User: The target is a YbgC/YbaW family acyl-CoA thioester hydrolase from Rhodobacterales. Where does this 71-residue minibinder sit on it?

Target: MSAPVCAFTRESKVLFKHCDPAELVFFPRFFEMMNDLVEEFFDAIGYPFEEFHHQGAIPTVQIEAGFPKPSRHGDRLCFSLWVERIGGTSATLRILTQSGGETRMTYRATIVLVGEDGRPKAWPDALRQAMMPYMESEDA

Starting binder: SDEVIAELRLGGRTWVLRVPRSYVDVADDRDRPLGPPGAGAIIRFRPLAPDRARLVIERGDRTATFTIEAR

A model of the two together, with the target as the first chain:
């Protein structure tokens, strides 16, 4: 049995509040779910946003999302997050959203750590190390 | 009304998106006006300024581009 890919996973149910009148998820709700997932990820690796930097931030500077199939009221979604790349001051996160094994959304976001002055700053070594287990790996 | 209004939290900001109702279509594989995700759409978001960002929605050969503002 091959080792599992080290992904950060969460589950959520599509609720009435996520949907348009046709009972399909309205895309800004997906972006909000992704933003929440990213915050949960940093919390899980020891860097909850409310404690991470008092004046610093991790803004998202680019998103690309694909929506191969619609998601409907009542669907149960499984989110899987990996770190695609860790740069000096940036990182790229990849998230796959599935329901019943079917891909509902693909998501790539570039985030940048900024300091109090709004300028990019290097990831602290400890935080870089905490992200590394979630890097997409080459299977041997 | 004929608009859908959403608030989107990204990068510590709240962005306001206002789109025509026609962008909230039932997803299928027929040709439709560009609408919400879940029907083969690709969405790109990029900040332009502290209070402005670009949102691009692509579906097939159709593209809608919005400039959205932070609240």
């Amino acid at each position: 049995m091959s080792a599992p890919v080290c992904a950060f996973t969460r589950e959520s149910k599509v609720l009435f509040k996520h949907c348009d009148p046709a009972e399909l998820v309205f895309f800004p709700r997906f972006f909000e779910m992704m933003n929440d997932l990213v915050e949960e990820f940093f919390d899980a690796i020891g860097y909850p946003f409310e404690e991470f930097h008092h004046q610093g931030a991790i803004p998202t500077v680019q998103i690309e999302a694909g929506f191969p199939k619609p998601s409907r009221h009542g669907d149960r979604l499984c989110f899987s997050l990996w770190v695609e790349r860790i740069g000096g001051t940036s990182a790229t996160l990849r998230i796959l959203t599935q329901s019943g094994g079917e891909t509902r959304m693909t998501y790539r976001a570039t985030i940048v750590l900024v300091g109090e002055d709004g300028r990019p700053k290097a990831w602290p070594d400890a935080l870089r190390q905490a992200m590394m287990p979630y890097m997409e790996s080459e299977d041997a | 009304s004929d608009e859908v209004i959403a608030e989107l939290r990204l990068g510590g900001r709240t962005w306001v998106l206002r789109v025509p109702r026609s962008y909230v279509d039932v997803a299928d594989d027929r040709d439709r006006p560009l609408g919400p995700p879940g029907a083969g759409a690709i969405i790109r978001f990029r900040p332009l300024a502290p209070d402005r960002a670009r949102l691009v929605i692509e579906r097939g050969d159709r593209t809608a581009t919005f400039t959205i503002e932070a609240r």

Expert: The site combines a target strand, Val61 to Phe67, with a hydrophobic patch around Phe27, Pro28 and Phe31. The binder's third strand pairs with that strand, while side chains from its sheet cover the patch. Every structure and outcome here is computed, with nothing measured experimentally.

User: What happens with the binder mutations p.Ala41Asp and p.Ile43Trp?

Expert: Predicted affinity decreases. In the start, both third-strand residues make backbone hydrogen bonds to the target, and Ile43 nestles against target Phe27, Phe31 and Phe67. This candidate cannot be placed reliably. Tryptophan may be too bulky there, or aspartate too polar.

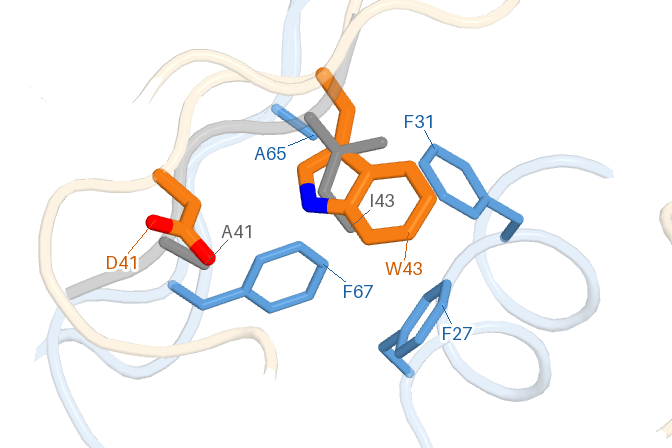
Binder p.Ala41Asp and p.Ile43Trp, with old side chains gray, new ones orange, and target Phe27, Phe31, Ala65 and Phe67 blue. In every panel, a dashed line is a polar contact in that particular model; the description keeps to bonds found in a majority of the models.

User: And p.Leu8His with p.Arg44Gln?

Expert: The pair scores below the start. First-strand Leu8 originally touches target Pro28 and Phe31, and third-strand Arg44 forms a salt bridge with target Glu64. The new contacts are uncertain, but polar histidine plausibly suits that hydrophobic patch poorly.

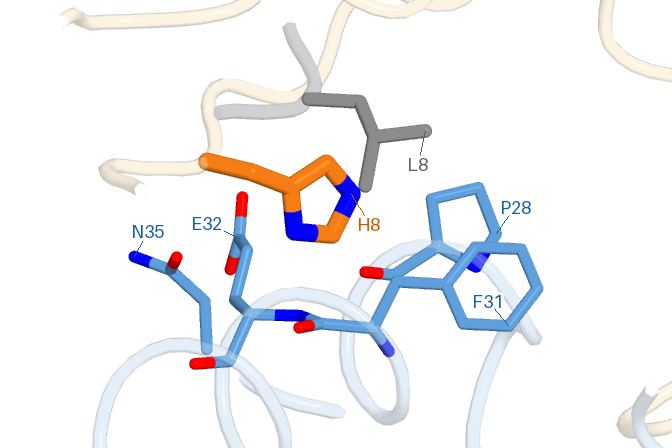
Binder p.Leu8His beside target Pro28, Phe31, Glu32 and Asn35.

User: What about p.Ala27Gly and p.Leu55Lys?

Expert: They are expected to reduce affinity. The binder's loop residue Ala27 only grazes the target, whereas its fourth-strand Leu55 rests on target Phe27. No dependable complex emerges. A charge beside that ring could be costly, as could a looser loop.

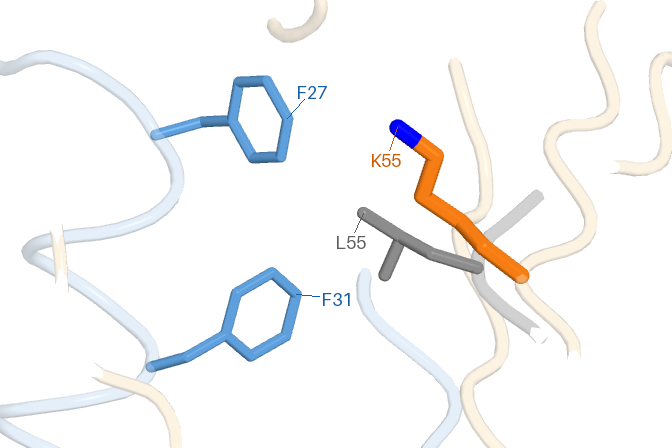
Binder p.Leu55Lys with target Phe27 and Phe31.

User: How do p.Ala39Trp and p.Ala41Ile fare?

Expert: They are predicted to be neutral, so the start remains the running best. Loop residue Ala39 hardly reaches the target, but tryptophan meets target Lys69 and Pro70. Binder Ile41 keeps the backbone bond to target Phe67 and adds packing there. The extra contacts bring no evident gain.

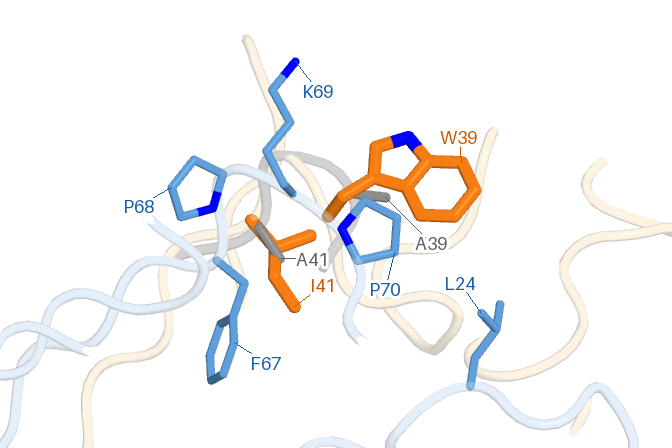
Binder p.Ala39Trp and p.Ala41Ile near target Phe67, Lys69 and Pro70.

User: Suppose p.Leu8His comes with p.Ala41Phe?

Expert: Predicted affinity decreases. Binder Leu8 no longer offers its aliphatic side chain to target Pro28 and Phe31, and the binding mode is unresolved. Histidine is a recurring suspect, though phenylalanine might also crowd target Phe67.

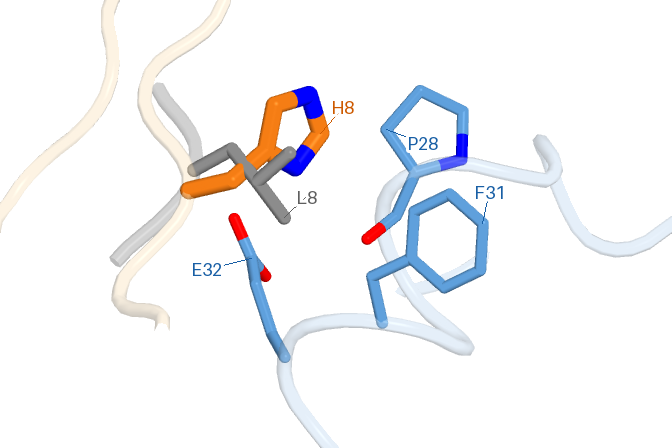
Binder p.Leu8His with target Pro28, Phe31 and Glu32.

User: What of p.Leu17Glu with p.Asp25Leu?

Expert: This candidate is predicted to be deleterious. In the starting binder, second-strand Leu17 lies against target Phe27, while helical Asp25 skims target Asp20 and Leu24. With no trustworthy new pose, a penalty for burying glutamate beside the ring is only an inference.

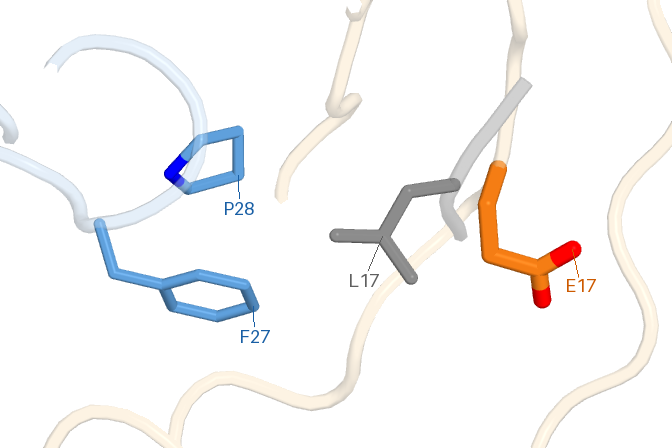
Binder p.Leu17Glu beside target Phe27 and Pro28.

User: And p.Glu7His plus p.Leu10Lys?

Expert: They score below the start. On the binder's first strand, Glu7 has a backbone hydrogen bond to target Arg29, and Leu10 contacts target Asn35 and Ile63. The mutant's placement is unclear, but lysine may sit badly in that partly hydrophobic spot.

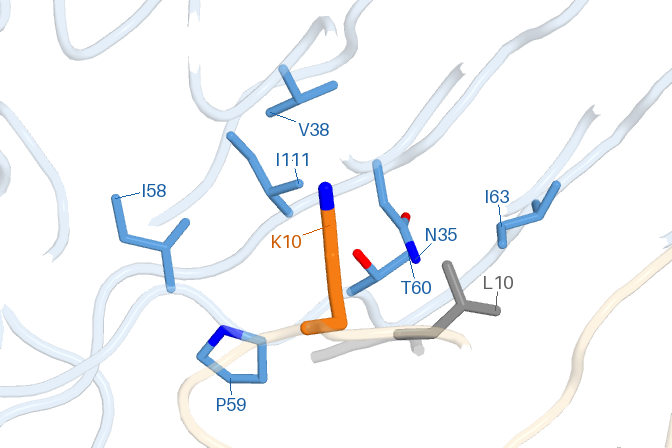
Binder p.Leu10Lys among target residues including Asn35, Thr60 and Ile63.

User: What do p.Arg44Ile and p.Pro47Asp do?

Expert: Together they are expected to reduce affinity. Isoleucine cannot keep arginine's salt bridge to target Glu64, and aspartate puts a charge where proline meets hydrophobic target Val61. The modelled complex is too uncertain to separate these effects.

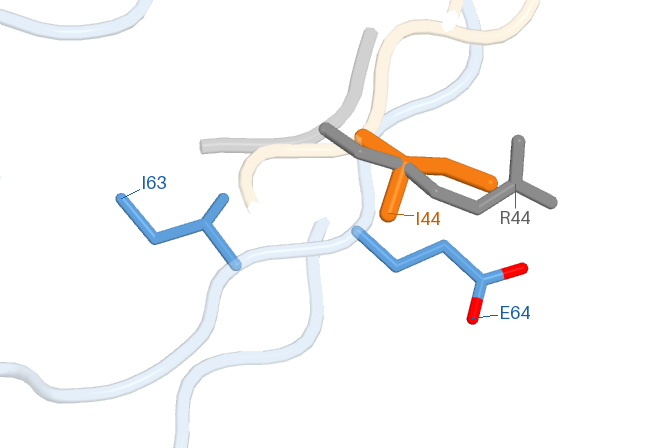
Binder p.Arg44Ile with target Ile63 and Glu64.

User: How about p.Glu7Asp and p.Pro47Leu?

Expert: Predicted affinity increases greatly, and this becomes the running best. Binder Asp7 retains the backbone bond to target Arg29. Binder Leu47 still packs against target Val61 and adds a backbone hydrogen bond with it. Proline lacks an amide hydrogen, so leucine probably extends the strand pairing, although neither mutation is tested alone.

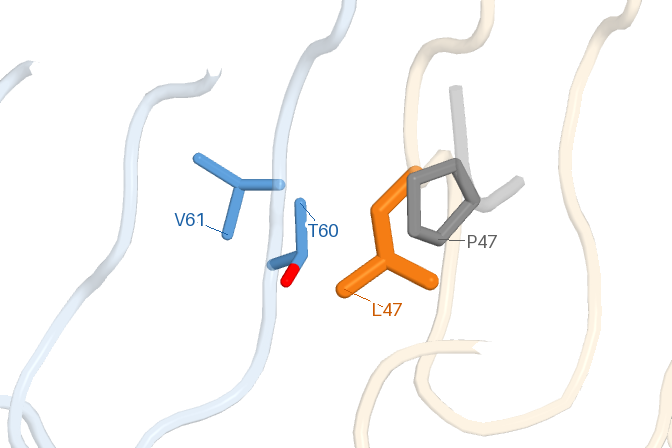
Binder p.Pro47Leu beside target Thr60 and Val61.

User: On that background, what about p.Gly40Ala and p.Arg46Lys?

Expert: Predicted affinity is about unchanged, and neither is kept. On the binder's third strand, Ala40 touches target Pro68 in place of glycine's backbone bond to target Phe67. Lysine preserves arginine's hydrogen bond to target Gln62.

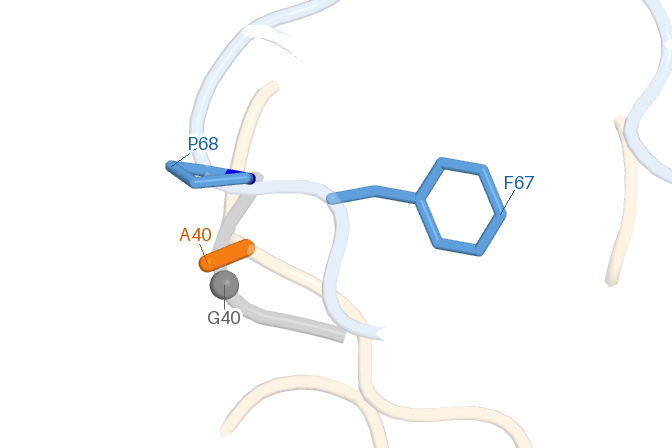
Binder p.Gly40Ala with target Phe67 and Pro68.

User: And p.Arg9Pro with p.Pro37Ser?

Expert: They are expected to enhance affinity, and both carry forward. Binder position 9 trades a salt bridge with target Glu32 for packing across target Pro28, Phe31 and Glu32, plus a backbone bond to Asn35. In the loop, binder Ser37 makes glancing contacts where proline had no steady ones, and neighbouring Pro36 gains a backbone bond with target Phe27. These gains may outweigh losses along the first strand, including binder Asp7's bond to target Arg29.

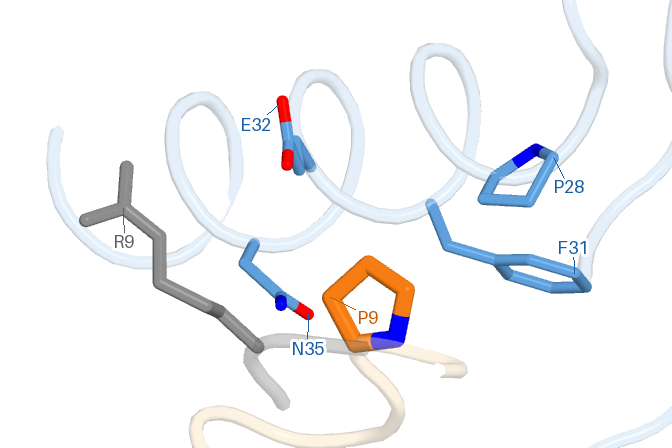
Binder p.Arg9Pro with target Pro28, Phe31, Glu32 and Asn35.

User: What follows from p.Leu8Ile and p.Pro36Asp?

Expert: The candidate scores below the running best. Binder Leu8 sits against target Phe27 and Pro28, whereas isoleucine only brushes the patch. Binder Asp36 keeps proline's backbone bond but approaches target Asp20. Both poorer fit and charge repulsion could contribute.

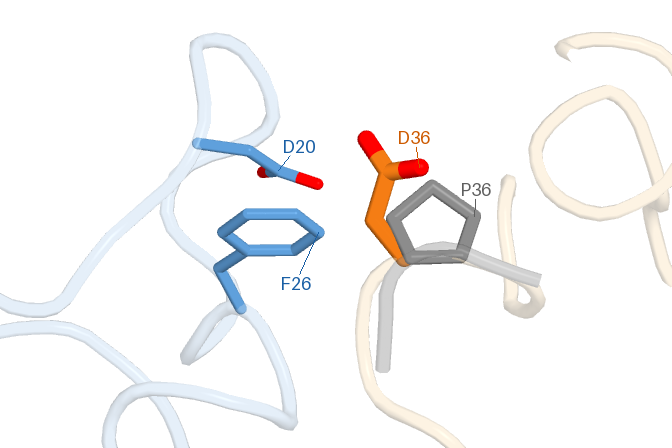
Binder p.Pro36Asp near target Asp20 and Phe26.

User: What about p.Leu10Ile with p.Arg44Ser?

Expert: The pair is predicted to be neutral and is not retained. Binder Ile10 keeps leucine's contacts with target Phe31 and Ile63 and adds Thr60. Serine gives up the salt bridge to target Glu64, suggesting that the bridge is dispensable.

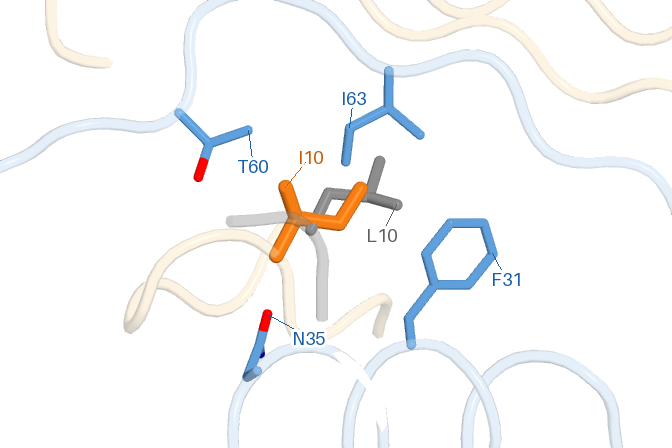
Binder p.Leu10Ile among target Phe31, Asn35, Thr60 and Ile63.

User: And p.Pro9Val with p.Ile42Glu?

Expert: Predicted affinity decreases. Valine keeps contact with target Glu32 and Asn35 but loses proline's packing against Pro28 and Phe31, a plausible cause. Binder position 42 touches the target strand lightly either way, though glutamate may be unwelcome near target Glu64.

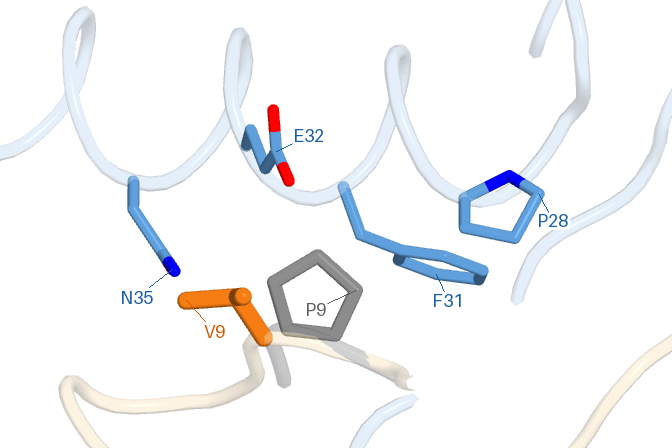
Binder p.Pro9Val beside target Pro28, Phe31, Glu32 and Asn35.

User: How do p.Ala6Val and p.Val24Leu compare?

Expert: They are predicted to be beneficial and join the running best. Neither binder position has a steady target contact just beforehand. Now first-strand Val6 grazes target Phe26 and Pro28, and the binder's helical Leu24 grazes target Phe26. Such faint contacts do not explain the gain.

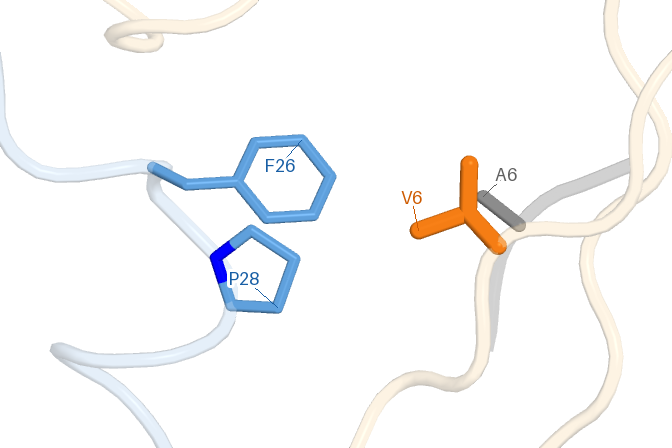
Binder p.Ala6Val with target Phe26 and Pro28.

User: What happens with p.Ile42Val and p.Arg44Asn?

Expert: They score about level with the running best, which stands. Both shorter side chains lose their packing against target Glu64, and the salt bridge disappears, so these contacts seem to contribute little.

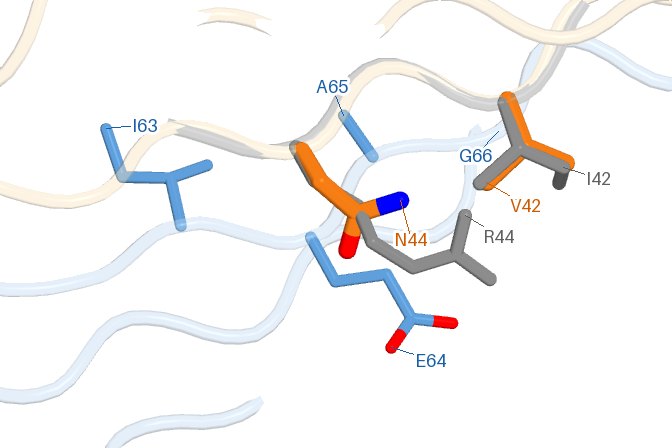
Binder p.Ile42Val and p.Arg44Asn along target Ile63 to Gly66.

User: And p.Ser37Thr with p.Arg44His?

Expert: Expected affinity holds steady, and neither is adopted. Threonine keeps serine's contact with target Leu24 and also reaches target Pro70. Histidine lies against target Glu64 without arginine's salt bridge, again at no apparent cost.

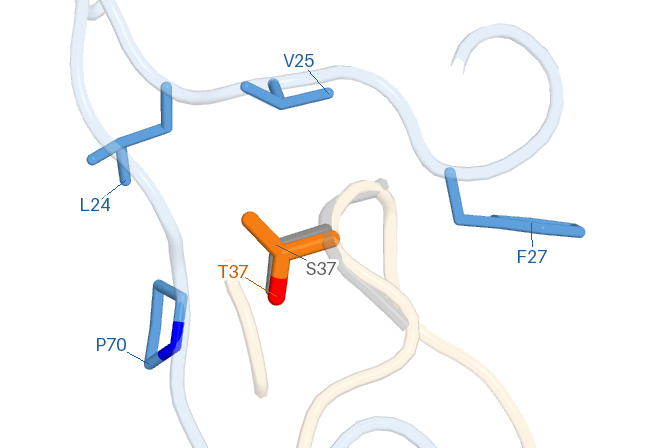
Binder p.Ser37Thr near target Leu24, Val25, Phe27 and Pro70.

User: What of p.Leu10Ile with p.Gly38Ala?

Expert: This is predicted to be neutral, leaving the running best unchanged. Isoleucine again adds contact with target Thr60. In the binder's loop, alanine's methyl group meets target Phe27 and Phe67, which glycine scarcely reaches, without evident benefit.

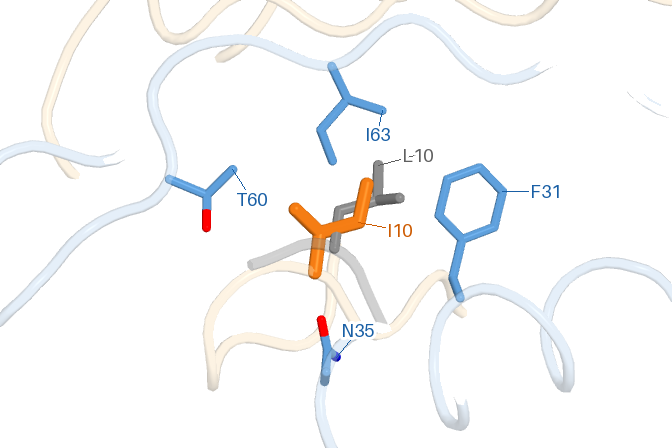
Binder p.Leu10Ile with target Phe31, Asn35, Thr60 and Ile63.

User: How about p.Gly35Gln and p.Phe45Val?

Expert: Predicted affinity decreases sharply. Binder Phe45 spans target Val61, Gln62 and Ile63, while valine keeps only the packing and backbone bond with Ile63. In the loop, glutamine replaces glycine's faint contact with hydrogen bonds to target Asp20, Val25 and Phe27, but binder Leu34 loses its contact with Phe27. Lost aromatic coverage may be responsible, though a disturbed loop could also matter.

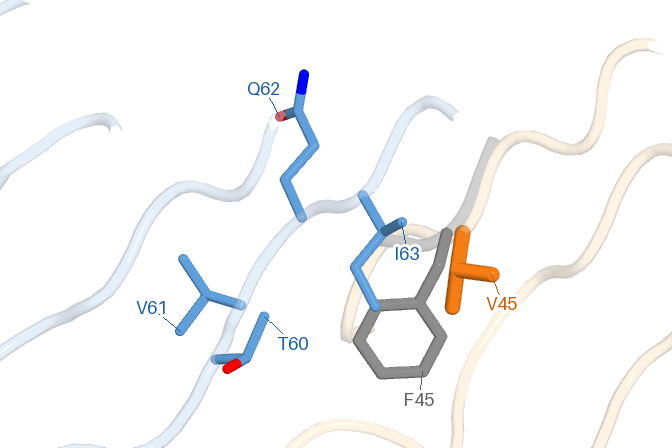
Binder p.Phe45Val along target Thr60 to Ile63.

User: Which candidate is best overall?

Expert: The one carrying p.Ala6Val, p.Glu7Asp, p.Arg9Pro, p.Val24Leu, p.Pro37Ser and p.Pro47Leu. It scores far above the start, and its interface is confidently modelled.

Its sequence: SDEVIVDLPLGGRTWVLRVPRSYLDVADDRDRPLGPSGAGAIIRFRLLAPDRARLVIERGDRTATFTIEAR

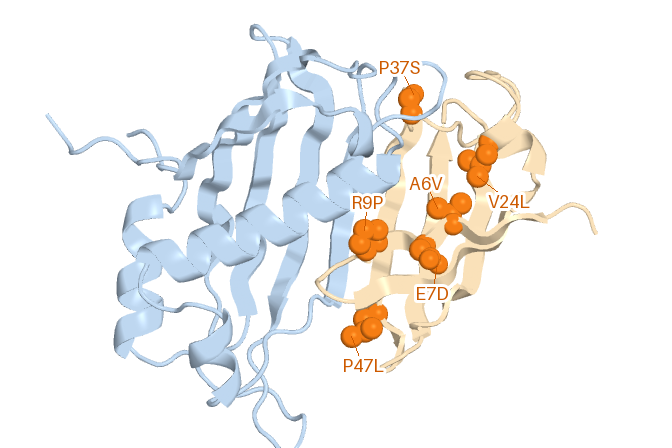
The whole final complex, with the target pale blue, the binder pale orange and side chains that differ from the start as orange spheres.

User: So what does this target want from a binder?

Expert: The predictions favor a binder strand, positions 40 to 47, paired with the target backbone from Phe67 to Val61. Binder Ile43 supplies a medium hydrophobic side chain among the target's phenylalanines, Phe45 a broad aromatic ring, and Leu47 both nonpolar packing and a backbone hydrogen bond.

They also favor nonpolar cover for target Phe27, Pro28 and Phe31, with leucine at binder position 8, proline at 9, and leucine or isoleucine at 10. Binder position 44 accepts several polar side chains, and extra loop contacts do not reliably raise predicted affinity.

The predictions argue against charged or polar replacements for binder leucines 8, 10, 17 and 55, acidic residues at 36, 41, 42 or 47, great bulk at 43, and a small side chain at 45. Because the mutations come in pairs, each of these single-position preferences remains an inference.